The target is a HicB-like antitoxin of toxin-antitoxin system domain-containing protein from Bacteroidales.

Target sequence: MKNSEYHRKLAADVMEKRKLKAVISGGKDLYGVWIEDVKGIFSDGETLEQTKHNLQEAIQLHIQGEDEADIPEALRGEYEIEYTFDISGFLKYYSTFISFAAMKEITGIAQKQLWSYVNGYRSPKKETSEKIINGVNAFCKELSQVQFR

Starting minibinder sequence: RRKIRERLKDLKEPFYHKWEFFMGILSLFEDDDDDDEDGEERRERLAELREKFMAEAREARRIFREILRAAQ

Backbone model:
């Protein structure tokens, strides 16, 4: 078996577990989180780790005490949670490492706008979201190519 | 007398309404980059409502946890 075929076959075997897509969002005080395709699964937390833990608890609370037939199919059996950010969640987390001034240089978005997205006062339009994502990706690409002596 | 399952179901139905309300609030923020003054005031009110809703949801979930602990 060629190396690429081996990796593709191994990936297919691992992919038998269901993937639940969770969205982490920002807000004034706490992160918010929910499962995109399962109604009634949401939580929050002060940190990413707490938020992820609380979401897993919310899933268990959602299932507990239900007849198996009433449990959404996506939650029956084994699953893995794939955590993603919306723009607000991304900015809220990374604002702890990257100042708004620096993020403005990376994305081209005014600091007041970035602040409003972090705190959940505004939600960026699709064009603005793409500008932010493209700026972050371009920055990450440049950083990955830095040479050290 | 009453099964733990029935107690949990009685509490979960209002929790689904809270989730639907939360998702409705999120949709009102979608593509909301309008800079006018009335829009900004509306967004602040919606953000406050969102935070109040999230606090109520945390309390409901706390109650769920207590019920489950008592059932163990």
């Amino acid at each position: 078996m060629k190396n690429s075929e081996y990796h593709r076959k191994l990936a297919a075997d691992v992919m038998e577990k269901r993937k639940l897509k969770a969205v982490i969002s920002g807000g004034k005080d706490l992160y918010g989180v929910w499962i995109e395709d399962v109604k009634g699964i949401f939580s929050d937390g002060e940190t990413l780790e707490q938020t992820k833990h609380n979401l897993q608890e919310a899933i268990q609370l959602h299932i507990q005490g239900e007849d198996e037939a009433d449990i959404p199919e996506a939650l029956r059996g084994e699953y893995e949670i794939e955590y993603t950010f919306d723009i607000s969640g991304f900015l809220k987390y990374y604002s702890t490492f990257i100042s708004f001034a620096a993020m403005k240089e990376i994305t081209g978005i005014a600091q007041k706008q970035l602040w409003s997205y972090v705190n959940g006062y505004r939600s960026p339009k699709k064009e603005t979201s793409e500008k932010i994502i493209n700026g972050v990706n371009a920055f990450c690409k440049e950083l990955s190519q830095v040479q050290f002596r | 007398r009453r099964k733990i399952r029935e107690r949990l179901k009685d509490l979960k139905e209002p929790f689904y309404h809270k989730w639907e309300f939360f998702m409705g609030i999120l949709s009102l923020f979608e593509d909301d980059d309008d800079d006018d003054e009335d829009g900004e005031e509306r967004r602040e009110r919606l953000a406050e409502l969102r935070e109040k809703f999230m606090a109520e949801a945390r309390e409901a979930r706390r109650i769920f946890r207590e019920i489950l602990r008592a059932a163990q």

All structures here were computed, so every effect on binding is a prediction rather than a measurement.

## Design 1: R61L

The mutation R61L, in the binder's second helix, lowered predicted affinity. The arginine had hydrogen-bonded to the backbone of target F42 and lain against target S43 and L61. Leucine cannot donate that bond, which may have mattered, but the mutant could not be placed reliably on the target, so its contacts are unknown. The starting design remained the incumbent.

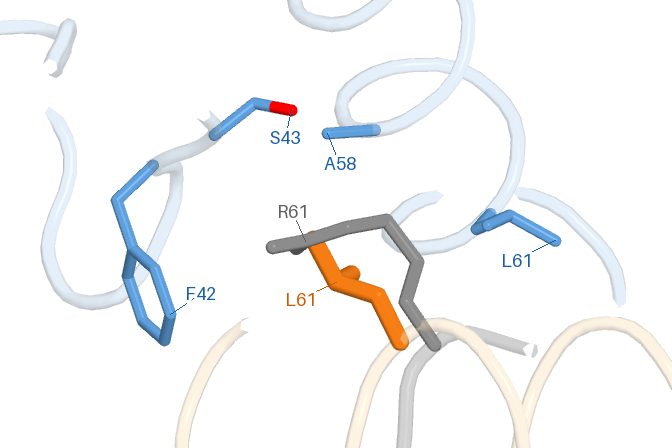
R61L near target F42, S43, A58 and L61, with the old side chain in gray, the new one in orange and target residues in blue. Throughout, dashed lines are the polar contacts of just the one model drawn; a bond that most other predictions lack is treated as absent in the text.

## Design 2: K12R and W19Y

With K12R and W19Y together in the first helix, the modelled interface improved. Binder R12 kept the lysine's salt bridge to target E66 and its contact with H62, and also packed against E66. Binder Y19 retained the tryptophan's contacts with target K39, G40 and F42, reached V38 and I41, and hydrogen-bonded to the I35 backbone. A slimmer ring tipped with a hydroxyl plausibly suited this loop, although the pairing left each mutation's share unresolved. Both were carried forward.

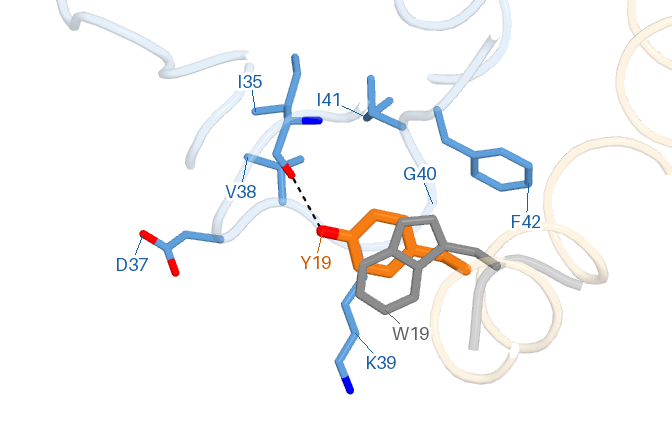
W19Y beside target I35 and the stretch from D37 to F42.

## Design 3: D35S and R43K

Predicted affinity fell when D35S in the connecting loop was combined with R43K in the second helix. Serine gave up the aspartate's salt bridge to target R122. Lysine lost the arginine's hydrogen bond to the target Y121 backbone and its packing on R122, yet still left a positive charge near R122. Either loss could have contributed, and the incumbent stood.

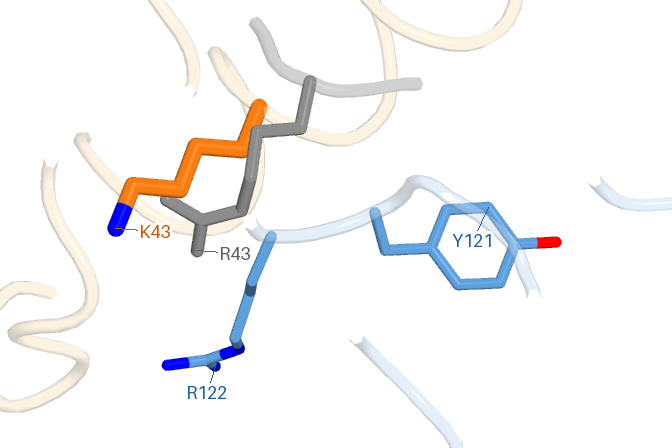
R43K with target Y121 and R122.

## Design 4: F15M

F15M, in the first helix, raised predicted affinity. The phenylalanine had touched target F42, L61 and H62, whereas methionine touched only F42. Elsewhere, binder Y16 gained a hydrogen bond to target H62, and binder L8 and M54 met target Q64 and G32, respectively, though binder D32 and R61 lost hydrogen bonds to the target backbone. The flexible side chain may have let its neighbours settle more favorably. This design became the incumbent.

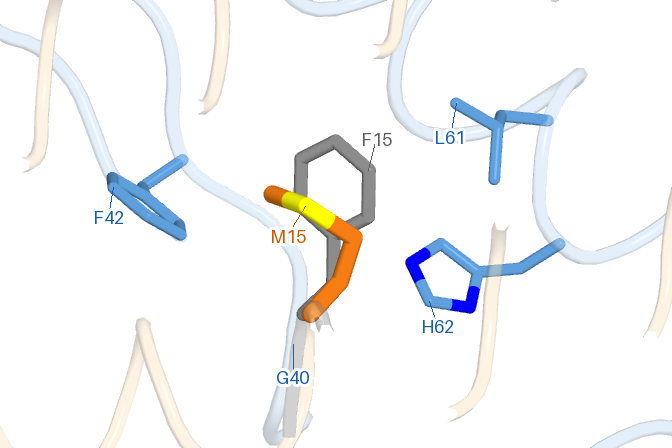
F15M among target G40, F42, L61 and H62.

## Design 5: D36S and A47I

The modelled interface improved with D36S in the loop and A47I in the second helix. Binder position 36 made no lasting contact with either side chain. Isoleucine, like alanine, rested on target Y121, but offered the ring more nonpolar surface. Binder F29 also gained contact with target R122, while binder D33 let go of target Y117 and P124. Better packing on Y121 was a plausible cause, though untested alone. Both mutations joined the incumbent.

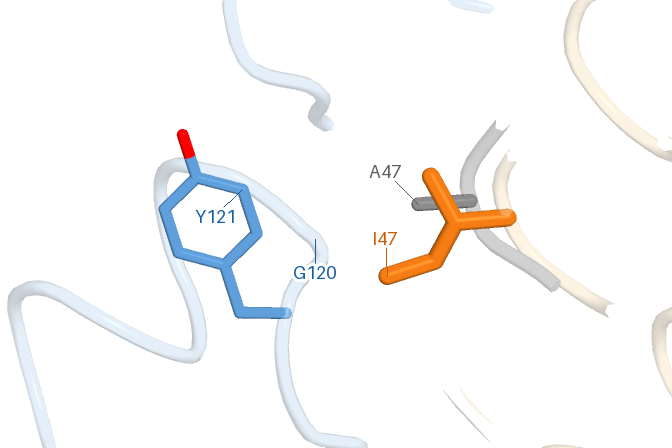
A47I next to target G120 and Y121.

## Design 6: M23L and D32V

Pairing M23L in the first helix with D32V in the loop made the modelled interface deteriorate. Leucine packed on target W34 as methionine had, and binder position 32 had no stable partner before or after. The contacts did not explain the decline, and neither mutation was kept.

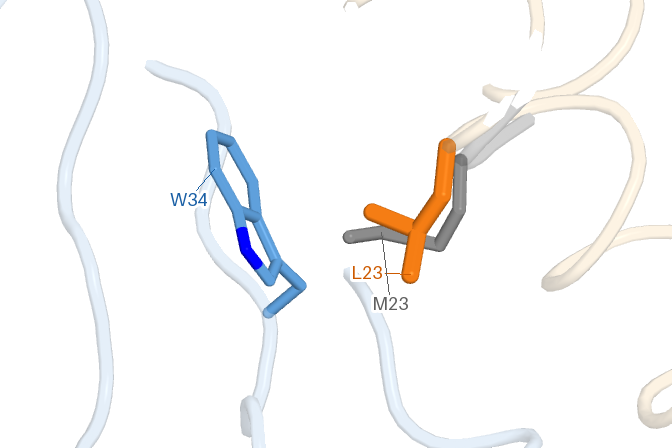
M23L with target W34.

## Design 7: D32V and D35L

The loop mutations D32V and D35L sent predicted affinity sharply down. Valine only grazed target R122, while leucine replaced binder D35's salt bridge to that arginine with simple packing. Binder F29 also lost contact with target R122 and S123. Nonpolar residues were probably poor substitutes for acids beside this positive charge, although the two effects could not be separated. The incumbent was retained.

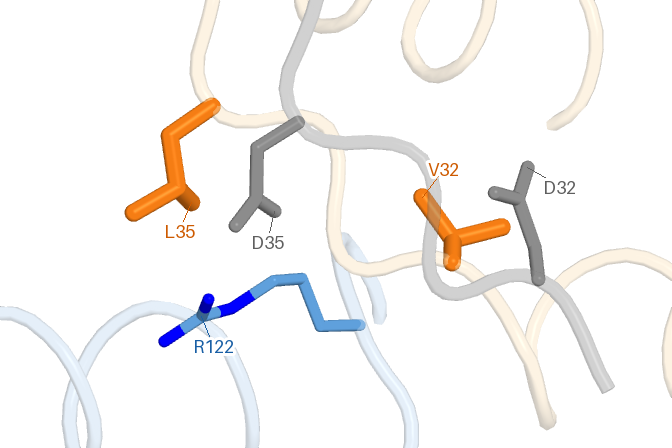
D35L and D32V near target R122.

## Design 8: M54L

M54L, in the second helix, left predicted affinity essentially unchanged. Methionine had spanned target G32, F42, S43 and D44, while the shorter, branched leucine reached only G32. A new hydrogen bond from binder R12 to the target H62 backbone may have offset the lost packing. The incumbent kept M54.

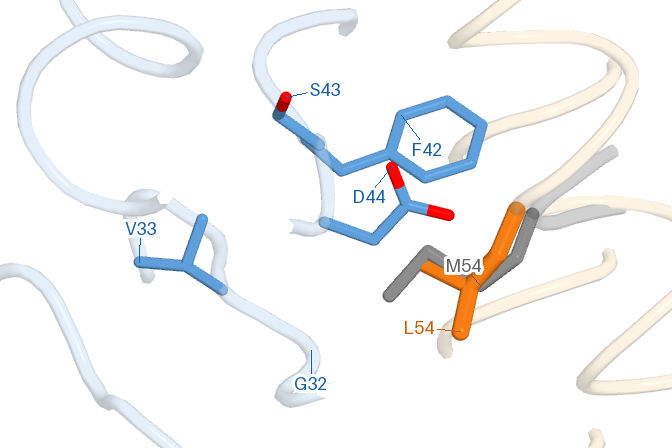
M54L facing target G32, V33, F42, S43 and D44.

## Design 9: L26V

The modelled interface held steady with L26V in the first helix. Both side chains packed on target W34, suggesting that a smaller aliphatic residue was enough at this point on the indole ring. With no clear gain, the mutation was not adopted.

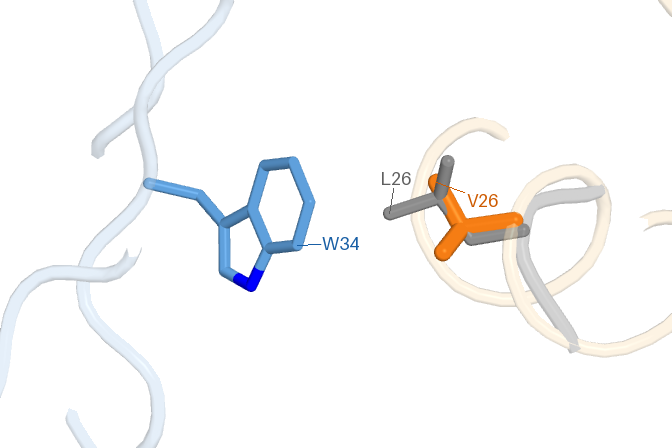
L26V beside target W34.

## Design 10: F22L and E30Q

F22L and E30Q, both in the first helix, reduced predicted affinity. The phenylalanine had bridged target W34 and F42, but leucine touched F42 alone. Glutamine, like glutamate, merely brushed target S123, and neighbouring binder F29 lost its contacts with R122 and S123. Losing the aromatic bridge was a reasonable explanation, but E30Q could also have contributed. The incumbent stayed.

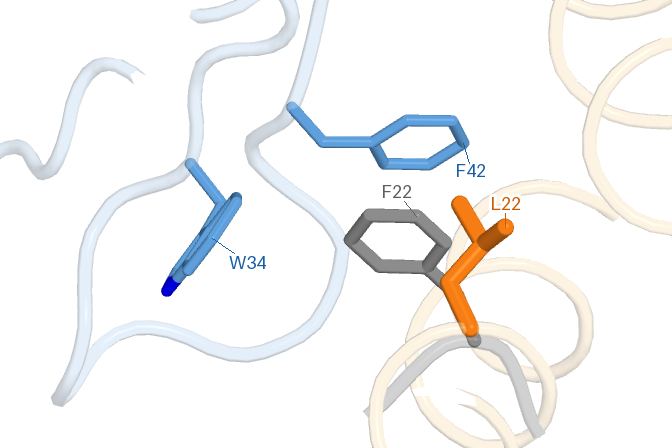
F22L with target W34 and F42.

## Design 11: F53M

F53M, in the second helix, made no appreciable difference to predicted affinity. Methionine packed against target F42, which the phenylalanine had only skimmed. Closer contact brought no evident benefit, perhaps because other binder residues already surrounded that ring. F53 was retained.

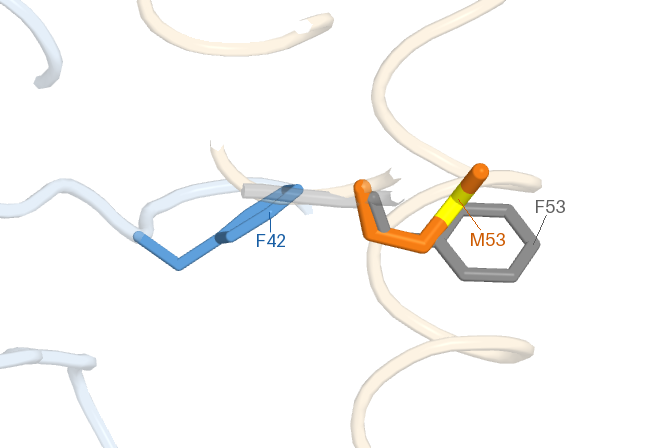
F53M next to target F42.

## Design 12: R12K

When R12K restored the original lysine in the first helix, predicted affinity fell steeply. Lysine kept the salt bridge to target E66 and the hydrogen bond to the Q64 backbone. Although it touched target L61, it lost the hydrogen bond to that backbone and the packing on H62 and E66. This single reversal showed that arginine mattered in the incumbent, probably because its broad guanidinium group could serve several partners at once. R12 stayed.

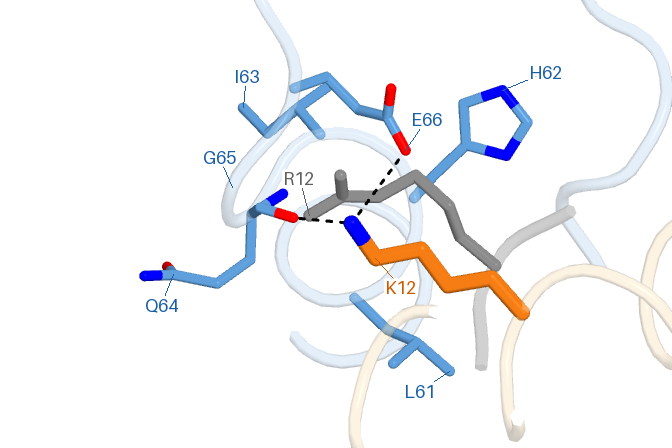
R12K along the target segment from L61 to E66.

## Design 13: F64W

The modelled interface deteriorated markedly with F64W in the second helix. Phenylalanine had lain across target E57, Q60, L61 and Q64. Tryptophan instead packed on L61 and H62 and hydrogen-bonded to the L61 backbone, while binder L8 and L11 lost their contacts with target Q64 and L61. The larger ring apparently disturbed the fit by more than its hydrogen bond could repay, and it was rejected.

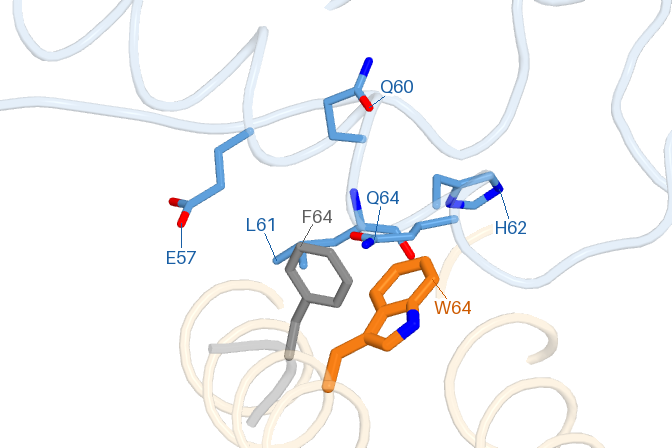
F64W against target E57, Q60, L61, H62 and Q64.

## Design 14: E30T

Predicted affinity dropped with E30T, late in the first helix. Neither side chain did more than graze target S123, but binder F29 lost its contact with that serine. Threonine is β-branched and less suited to helices, so an indirect effect on F29 was possible, as with the earlier design containing E30Q. The incumbent kept E30.

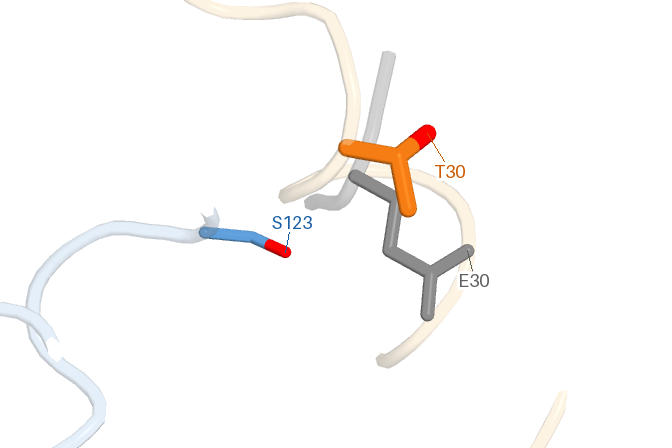
E30T near target S123.

## Design 15: K18F

K18F, in the first helix, caused a large fall in predicted affinity. The new ring packed on target F42, which lysine had scarcely reached. However, binder F22 lost contact with F42, and binder L8 and L11 parted from target Q64 and L61. The added bulk seemed to displace existing packing, and the mutation was discarded.

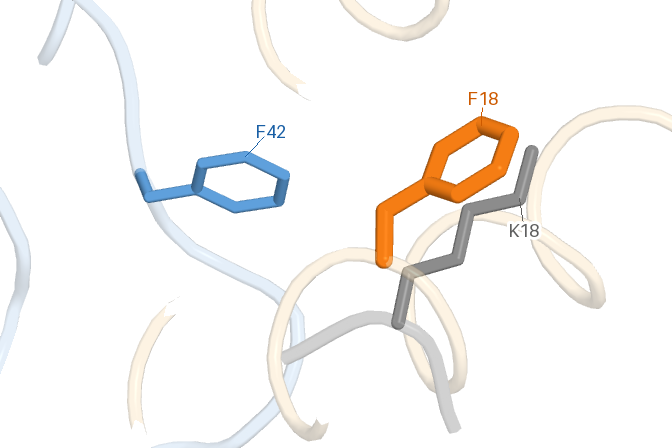
K18F with target F42.

## Design 16: M23D

With M23D in the first helix, the modelled interface deteriorated severely. Methionine had packed on target W34, whereas aspartate found no stable partner. Binder Y16 and Y19 also lost their hydrogen bonds to target H62 and the I35 backbone, respectively. A short, charged side chain was probably ill suited to this aromatic surface, and the incumbent stood.

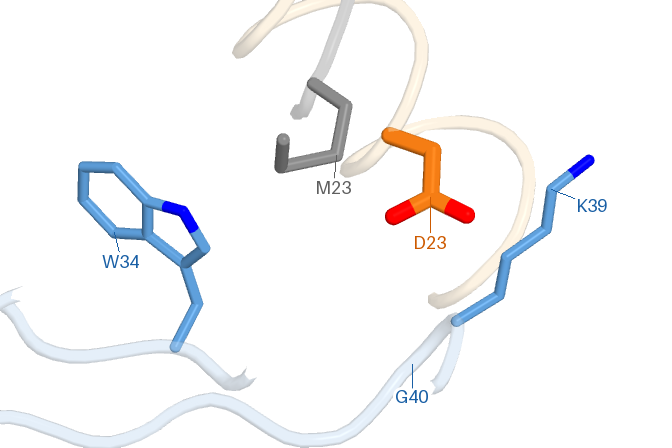
M23D near target W34, K39 and G40.

## What the predictions favor

Design 5 was the best overall. It carried K12R, F15M, W19Y, D36S and A47I, and its confidently modelled interface was far better than that of the starting design.

Final sequence: RRKIRERLKDLREPMYHKYEFFMGILSLFEDDDDDSEDGEERRERLIELREKFMAEAREARRIFREILRAAQ

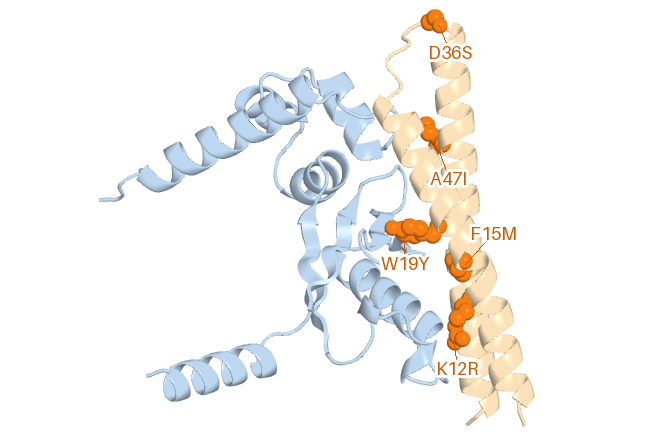
The final complex, with the target in pale blue, the binder in pale orange and the side chains that differ from the start as orange spheres.

The predictions favored nonpolar packing around target W34 and F42, supplied by binder M15, Y19, F22, M23, L26 and M54, with Y19 also hydrogen-bonding to the backbone. Binder F64 suited the surface around target L61, and F29 and I47 covered target Y121. Around this packing, the models favored arginine at binder position 12 for target E66 and the nearby backbone, arginine at 61 for target S43, D44 and E57, and an acid at 35 for target R122.

Binder positions 26, 53 and 54 tolerated the nonpolar replacements tried. The predictions argued against extra aromatic bulk at 18 or 64, an acid at 23, lysine at 12, leucine at 61 and threonine at 30. Paired mutations also cautioned against removing the ring at 22 or the loop's acids at 32 and 35.